Mutating an antibody Fv against RidA

The target is the enamine deaminase RidA from Pseudomonadota: MVHKRNNPKSVSIPQNYYQSVEVEEGARFLFVAGQTGVALDGSVADGIEEQSKQAFSNMVNILSASGYGLEDVVFMKTFLVSRQDREKYQKVRASIWGDNKPASTFLIVSGLASPDYLVEVECIAAKKF

The starting Fv, numbered sequentially along its heavy (H:) and light (L:) chains, is: VH: QVQLVQSGAEVKKPGASVKVSCKASGYIPLAYRMHWVRQAPGQRLEWMGWILPLSPQTRYSQKFQDRVTITRDTSTTTAYMELSSLRSEDTAVYYCALEDLFKGRRVFHIWGQGTMVTVSS VL: DIVMTQSPDSLAVSLGERATINCKSSQSLLHSSIGRNLLAWYQQKPGQPPNLLIYWANRLYSGVPDRFSGSGSGTDFTLTISSLQAEDVAVYYCHQSYDVPHTFGGGTKVEIK

Predicted structure:
């Protein structure tokens, strides 16, 4: 494993993220701009489930373009507009990440750049090439 | 443990279409691309395109863009490749191949068994 | 499209001897951001799909015997089988994933002499 993912006993053990991720010396960082449910053709996916899938599709495409994979993501931020969407979003996220989870911040915000956007995700990846 | 199982061999006439299926047996994470690659008898492998089932999103080789459609079943881990306006030179074995987006290596580490498509008049 | 050229088209090697296969690309496969060559090697036996051997030009895929190795950079690449075994009789293909369309070499058939 390139990076060490930790849940120290001095804090609670979360289900959907790790409390910290230690980056290996000499790793190169990639900062991925926030991704929404907007497809390549500019269309916005319908509903939180499809927007979440599209946002993560955009993220994996950006990672792949620079030679990173999802396992290289060390930190992620999630922005949702509605608490009611949390469970559906988390189900999509869990189906993608499994046990190889990043450190994470998850917020409910008053809005995103467009009223059509229900979710935005950004991440930091690190990999020693 | 993951296997890609493709539909059976097909015999088609020129001008027809063929649709080949590729189903993953076992669990795979949703972060993958499914590629389609063909091989005419005695010839090199030829990439046709991919689908990212998560959105979905597709990318096609320019050679096939007007005739190929790659889709997926939203309820299963099944991808489909349809090639229309078949010609005798489309006679080939058609493979599906999986790219793992967790690793980000841009390689095809799991391949289906192949589907022979014969186009003859 | 990136053209991939393999040589030789076929080669006969005695059991236990070294087999060397060359692949040349029409442009550099060294990805500046990744710092790796986006070149892979596959083995294909008759009636079977290809099997991945090497990724990033020189990285051995999990479960592949260590008699297989890859080398080269930029446009010139080599697959080496250090001690040919009977089960290594196959056609070997190089594959570039630097750009779409993905392209493959013409193949090199390896036979027992």
């Amino acid at each position: 494993m390139v990076h060490k993912r930790n849940n120290p006993k001095s804090v609670s053990i979360p289900q959907n993220y790790y409390q910290s991720v230690e980056v290996e010396e000499g790793a190169r960082f990639l900062f991925v701009a926030g991704q929404t449910g907007v497809a390549l053709d500019g269309s916005v996916a319908d509903g939180i489930e499809e927007q979440s899938k599209q946002a993560f599709s955009n993220m994996v495409n950006i990672l792949s373009a620079s030679g990173y994979g999802l396992e290289d993501v060390v930190f992620m931020k999630t922005f949702l507009v509605s608490r009611q969407d949390r469970e559906k979003y988390q189900k999509v996220r869990a189906s993608i990440w499994g046990d190889n989870k990043p450190a994470s911040t998850f917020l409910i915000v008053s809005g995103l750049a467009s009223p059509d956007y229900l979710v935005e995700v950004e991440c930091i990846a690190a990999k020693k090439f | 443990q993951v296997q890609l199982v493709q539909s059976g061999a097909e015999v088609k006439k020129p001008g027809a279409s063929v649709k080949v299926s590729c189903k993953a047996s076992g669990y795979i994470p949703l972060a993958y691309r499914m590629h389609w690659v063909r091989q005419a008898p005695g010839q090199r492998l030829e990439w046709m395109g991919w689908i990212l089932p998560l959105s979905p999103q597709t990318r096609y080789s320019q050679k096939f863009q007007d005739r190929v459609t790659i889709t997926r079943d939203t309820s299963t881990t099944t991808a489909y490749m349809e090639l229309s306006s078949l010609r005798s030179e489309d006679t080939a074995v058609y493979y599906c191949a999986l790219e793992d987006l967790f690793k980000g290596r841009r390689v095809f580490h799991i391949w289906g068994q192949g589907t022979m498509v014969t186009v003859s008049s | 499209d990136i053209v991939m050229t393999q040589s030789p088209d076929s080669l006969a090697v005695s059991l236990g001897e070294r087999a060397t296969i060359n692949c040349k690309s029409s442009q550099s496969l060294l990805h500046s951001s990744i710092g790796r060559n986006l070149l892979a090697w596959y083995q294909q036996k008759p009636g079977q799909p290809p099997n991945l051997l090497i990724y990033w030009a020189n990285r051995l895929y999990s479960g592949v015997p260590d008699r297989f190795s890859g080398s080269g950079s930029g446009t010139d690449f080599t697959l080496t089988i250090s001690s040919l075994q009977a089960e290594d009789v196959a056609v070997y293909y190089c594959h570039q994933s630097y750009d779409v369309p993905h392209t493959f070499g013409g193949g090199t058939k390896v036979e027992i002499k």

All structures here are predicted, and every statement about binding is computed from them rather than measured.

After the first round's mutations, H:R33L and H:R106H, the binder likely binds much more loosely. In the starting design, H:Arg33 of CDR-H1 hydrogen-bonds to the target's Asn61 and Ser64, while H:Arg106 of CDR-H3 reaches the backbone of Ser64 and Ala65 on the same helix. Leucine's side chain cannot donate hydrogen bonds and histidine has less reach, so either could be responsible. The variant cannot be docked reliably, and the starting design remains the current lead.

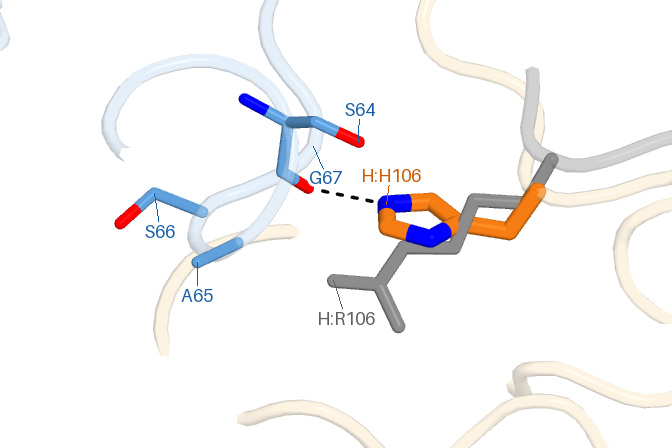
H:R106H near target Ser64 to Gly67, with the old side chain gray, the new one orange and the target blue. Throughout, dashed lines are the polar contacts of just the one model drawn; some don't hold up in repeat predictions, and the text doesn't count them.

Per the model, H:R33F with L:S33N probably impairs recognition severely. Phenylalanine offers the polar Asn61 and Ser64 only a hydrophobic ring. L:Ser33 of CDR-L1 bonds to target Arg28 through its backbone, which asparagine could in principle also do. Suspicion therefore falls on the heavy-chain mutation, but no trustworthy complex emerges to confirm it, and both are dropped.

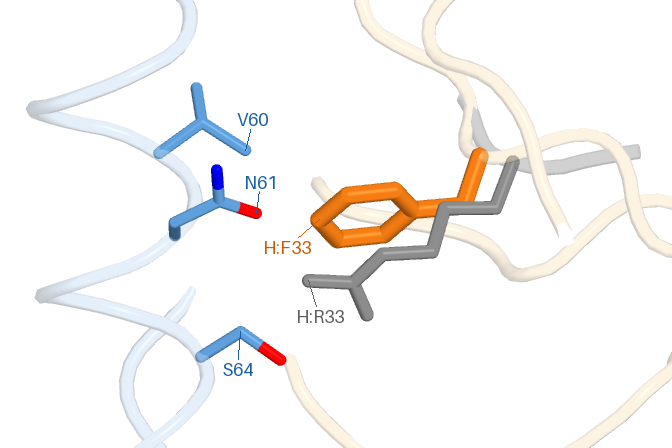
H:R33F beside target Val60, Asn61 and Ser64.

The H:F102L variant should bind about as well as the current lead. This CDR-H3 position keeps its backbone hydrogen bonds and side-chain contacts with target Leu70 and Glu71, but leucine no longer reaches Ile96, Trp97 or Asn100. Meanwhile H:Pro29 settles against Ile96, and H:Leu30 forms a backbone bond with Ser95. The ring appears dispensable, perhaps because CDR-H1 compensates. The lead keeps phenylalanine.

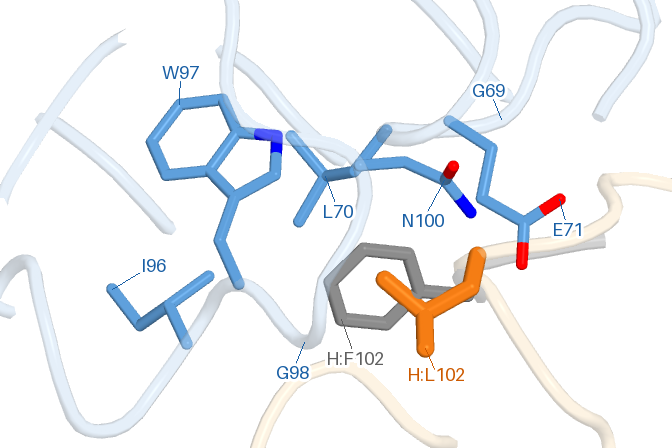
H:F102L among target Leu70, Glu71, Ile96, Trp97 and Asn100.

Swapped into the current lead, H:P29K and L:L38R boost predicted binding, and both are carried forward. H:Lys29, like the proline, only grazes Ser95 and Ile96. L:Leu38 had no stable contact, whereas L:Arg38 bonds to the backbone of Ser64 and Ala65, taking over from H:Arg106, which shifts to the Ser64 side chain. These residues lie at a helix's C-terminal end, where exposed carbonyls suit a positive charge. That offers a plausible explanation, although neither mutation is tested alone.

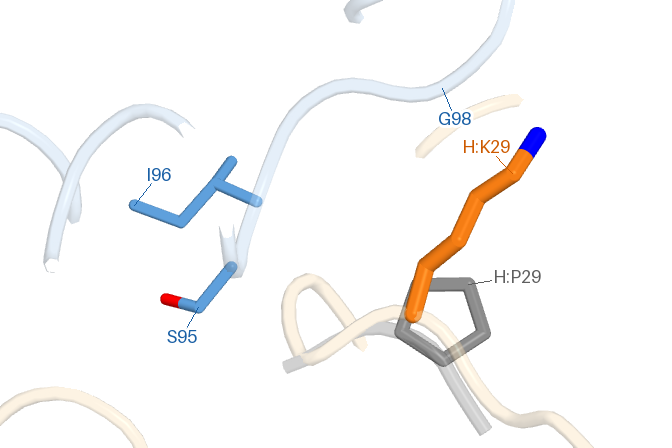
H:P29K beside target Ser95, Ile96 and Gly98.

Introduced together, H:L101H and H:G104D are a major setback for predicted binding. H:Leu101 rests against target Val60 and shares a backbone bond with Leu70, while H:Gly104 skims the Gly67 to Gly69 loop. Histidine brings polarity to a hydrophobic contact, and aspartate adds bulk and charge where there was no side chain. These remain conjectures because the binding geometry is uncertain. The pair is discarded.

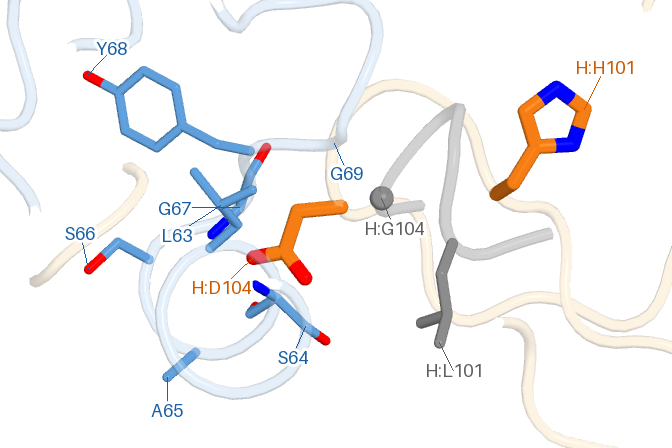
H:L101H and H:G104D near target Leu63 to Gly69, with the variant overlaid on the earlier design's pose.

Relative to the current lead, the combination of H:L54Y, H:F102I and H:K103R probably binds far worse. H:Leu54 of CDR-H2 nestles among Lys53, Phe56, Ser57 and Ile96, where tyrosine may be too large. Isoleucine branches close to the backbone that H:Phe102 uses to hold Leu70 and Glu71. Arginine at least preserves the charge behind H:Lys103's salt bridge to Glu71. With no dependable structure, blame cannot be assigned, and none is kept.

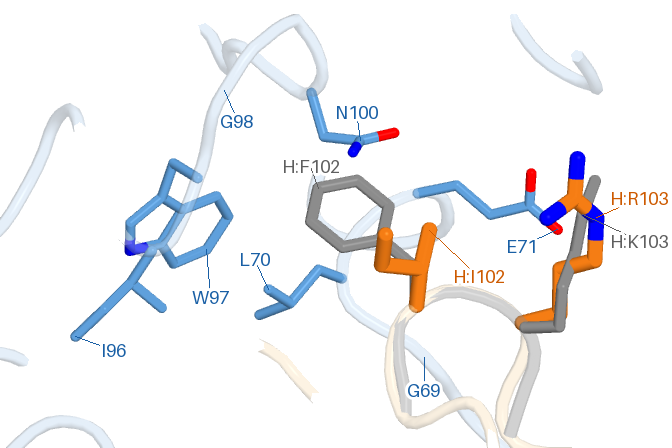
H:F102I and H:K103R near target Leu70, Glu71, Ile96 and Trp97.

After H:F102L, H:K103R and L:R38L, the binder likely binds much more loosely, so the lead stands. H:Leu102 retains the backbone bonds but covers less surface, and H:Arg103 keeps the salt bridge. L:Leu38 loses hold of Ser64 and Ala65, whose backbone returns to H:Arg106, and L:Trp56 leaves Phe129. Since H:F102L was neutral earlier, losing the light-chain charge is a reasonable suspect, though the mutations may interact.

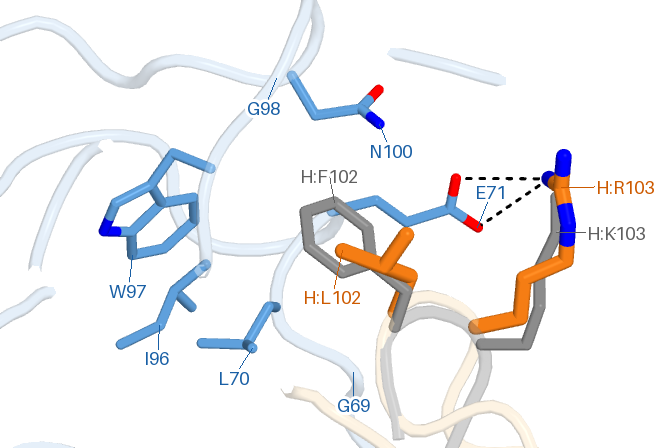
H:F102L and H:K103R near target Leu70, Glu71, Trp97 and Asn100.

Per the model, H:R33T alone probably impairs recognition severely, and it is rejected. Threonine makes no lasting contact where arginine bonded to Asn61. Other contacts disappear too: H:Gln57 with Asn61, H:Ser55 with Ser57, and L:Trp56 with Phe129. Polarity alone is evidently insufficient. Arginine's reach seems to steady the neighboring hydrogen bonds, which also fits the results with leucine and phenylalanine.

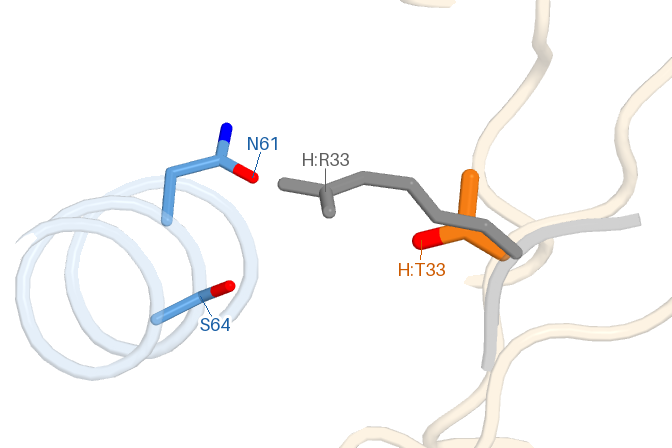
H:R33T beside target Asn61 and Ser64.

The variant carrying H:K29Y, H:L54N and H:L101F should bind far less tightly than the current lead, and it is set aside. Tyrosine replaces a lysine that only brushes the target, asparagine puts a polar group against Phe56 and Ile96, and phenylalanine may crowd Val60. The model cannot place this variant with confidence. Both leucines may be well matched to their sites, but neither has been mutated alone.

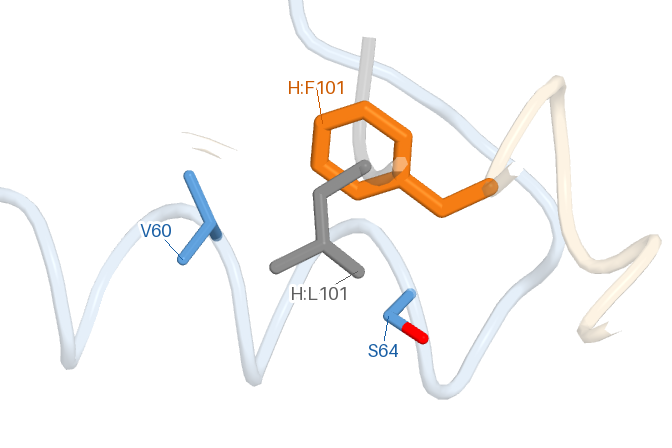
H:L101F near target Val60 and Ser64, with the variant overlaid on the earlier design's pose.

Swapped into the current lead, H:S55L, H:K103R and L:R38K leave predicted binding about the same, and are not adopted. H:Leu55 trades a hydrogen bond to Ser57 for contact with Lys53, Gln54 and Ser57, while H:Leu54 loses Lys53. H:Arg103 preserves the salt bridge. L:Lys38 only hovers by Ser64 and Ala65, and L:Arg59 gains a bond to the Phe129 backbone. A positive charge at light-chain position 38 may thus matter more than its exact hydrogen bonds, unless the gains mask a loss.

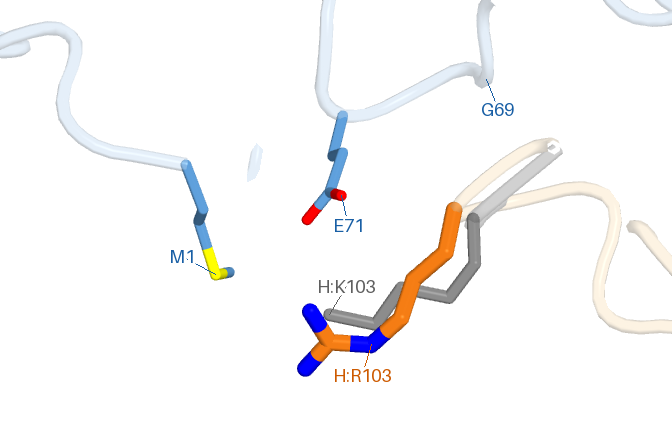
H:K103R beside target Met1, Gly69 and Glu71.

Introduced into this binder, L:R36I is a predicted improvement and joins the current lead. The CDR-L1 arginine both lay against the target's terminal Phe129 and bonded to its backbone. Isoleucine keeps only the nonpolar contact. H:Arg106 returns to the Ser64 backbone, and L:Ile34 withdraws from Ser66 and Gly67. The contacts alone do not explain the gain, but a compact hydrophobic group may suit the ring better than a flexible, charged one.

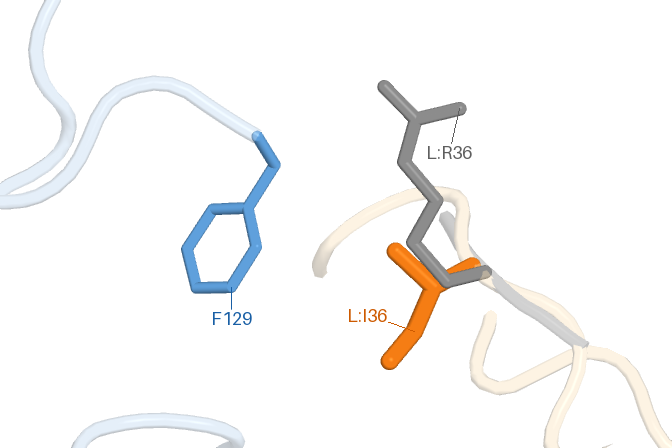
L:R36I beside target Phe129.

Relative to the current lead, the variant with H:R33N, H:Q57Y and H:F102R probably binds far worse, and it is discarded. H:Asn33 has no stable contact, and H:Tyr57 lies against Leu40 instead, so both hydrogen bonds to Asn61 vanish. H:Arg102 preserves the backbone bonds but makes fewer side-chain contacts. Given the threonine result, losing H:Arg33 could be explanation enough.

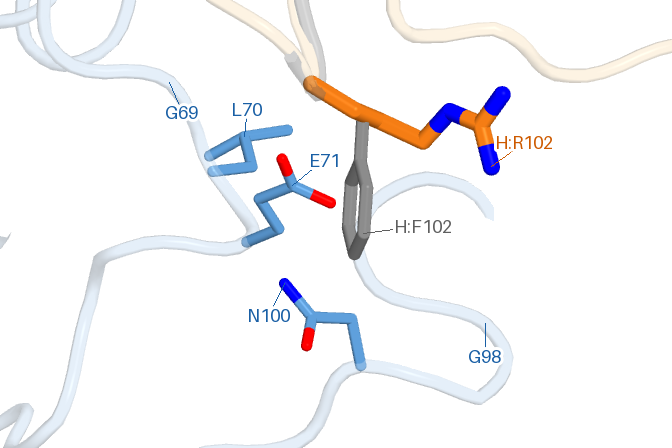
H:F102R near target Leu70, Glu71 and Asn100.

After H:Q57N, H:K103Y and L:I36K, the binder likely binds much more loosely. Asparagine shortens the side chain reaching Asn61, tyrosine removes the charge facing Glu71, and lysine returns a charge to the Phe129 contact. No reliable complex is obtained, so their effects cannot be separated. The lead is unchanged.

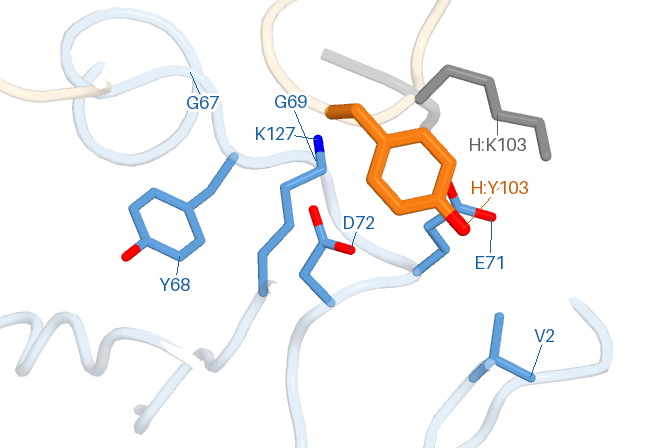
H:K103Y near target Gly69, Glu71, Asp72 and Lys127, with the variant overlaid on the earlier design's pose.

Per the model, H:K103T probably leaves recognition intact. Threonine gives up the salt bridge, yet still touches Glu71 and keeps the backbone bond to Lys127, while H:Phe102 loses Asn100. The ion pair seems to contribute little, as is common where water competes for charges. Loss of this charge alone is therefore unlikely to explain the previous round. Lysine stays in the lead.

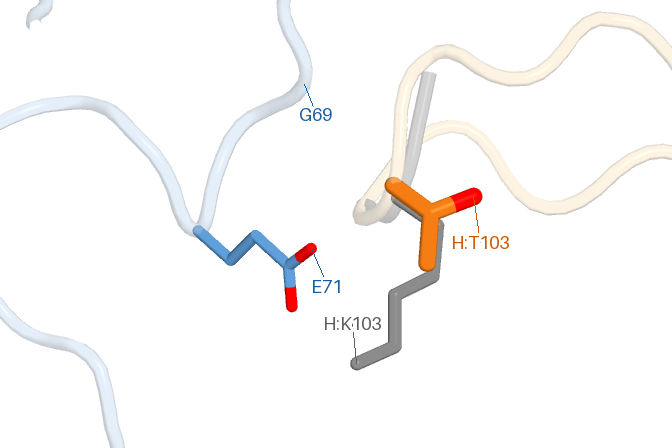
H:K103T beside target Gly69 and Glu71.

The variant with H:P56G, H:F102L and L:H31L should bind more tightly than the current lead, and all three are retained. Heavy-chain position 56 has no stable target contact before or after. H:Leu102 keeps the backbone bonds and rests against Leu70. L:His31 lay against Ser66, whereas leucine just brushes Ala65, and H:Arg106 adds a bond to the Ser64 side chain. Glycine may let CDR-H2 relax, but the contacts do not reveal which mutation helps.

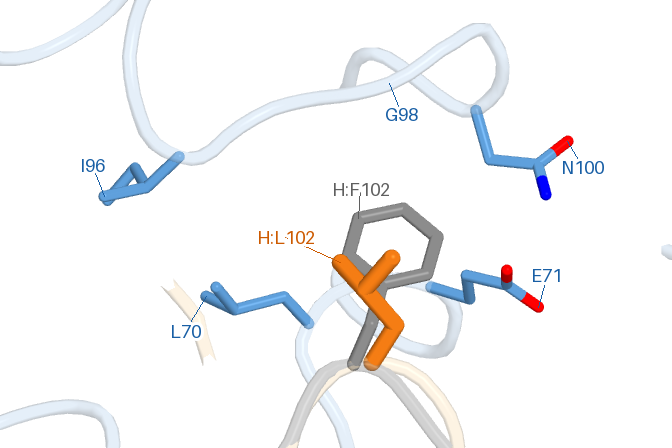
H:F102L near target Leu70, Glu71, Ile96 and Asn100.

This design is the best overall, with a confidently modelled interface and far better predicted binding than the start. It carries H:P29K, H:P56G, H:F102L, L:H31L, L:R36I and L:L38R: VH: QVQLVQSGAEVKKPGASVKVSCKASGYIKLAYRMHWVRQAPGQRLEWMGWILPLSGQTRYSQKFQDRVTITRDTSTTTAYMELSSLRSEDTAVYYCALEDLLKGRRVFHIWGQGTMVTVSS VL: DIVMTQSPDSLAVSLGERATINCKSSQSLLLSSIGINRLAWYQQKPGQPPNLLIYWANRLYSGVPDRFSGSGSGTDFTLTISSLQAEDVAVYYCHQSYDVPHTFGGGTKVEIK

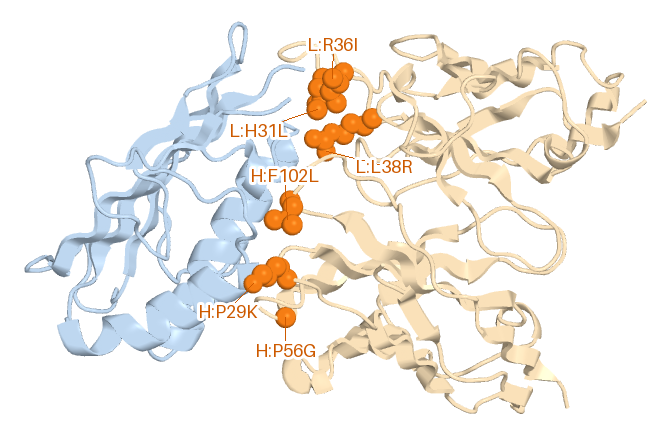
The final complex, with the target pale blue, the binder pale orange and the mutated side chains as orange spheres.

The predictions favor a binder that meets the target helix around Asn61 to Ala65 with long hydrogen-bond donors. H:Arg33 is the clearest requirement, accompanied by H:Gln57 at Asn61 and by H:Arg106 and a positive residue at light-chain position 38 near the helix end. They also favor aliphatic side chains on the hydrophobic patches: H:Leu54 against Phe56 and Ile96, H:Leu101 against Val60, and L:Ile36 against Phe129. In the final model, H:Lys29 additionally lies along Ser95 to Trp97 and bonds to the Ala94 backbone.

CDR-H3 holds Leu70 and Glu71 largely through its backbone, so leucine can replace phenylalanine at position 102, and the salt bridge from position 103 appears optional. The main change to avoid is a shorter or nonpolar replacement for H:Arg33. On weaker evidence, drawn only from combined mutations, the predictions also disfavor aromatic or polar replacements for H:Leu54 and H:Leu101, aspartate in place of H:Gly104, and loss of the charge on L:Arg38.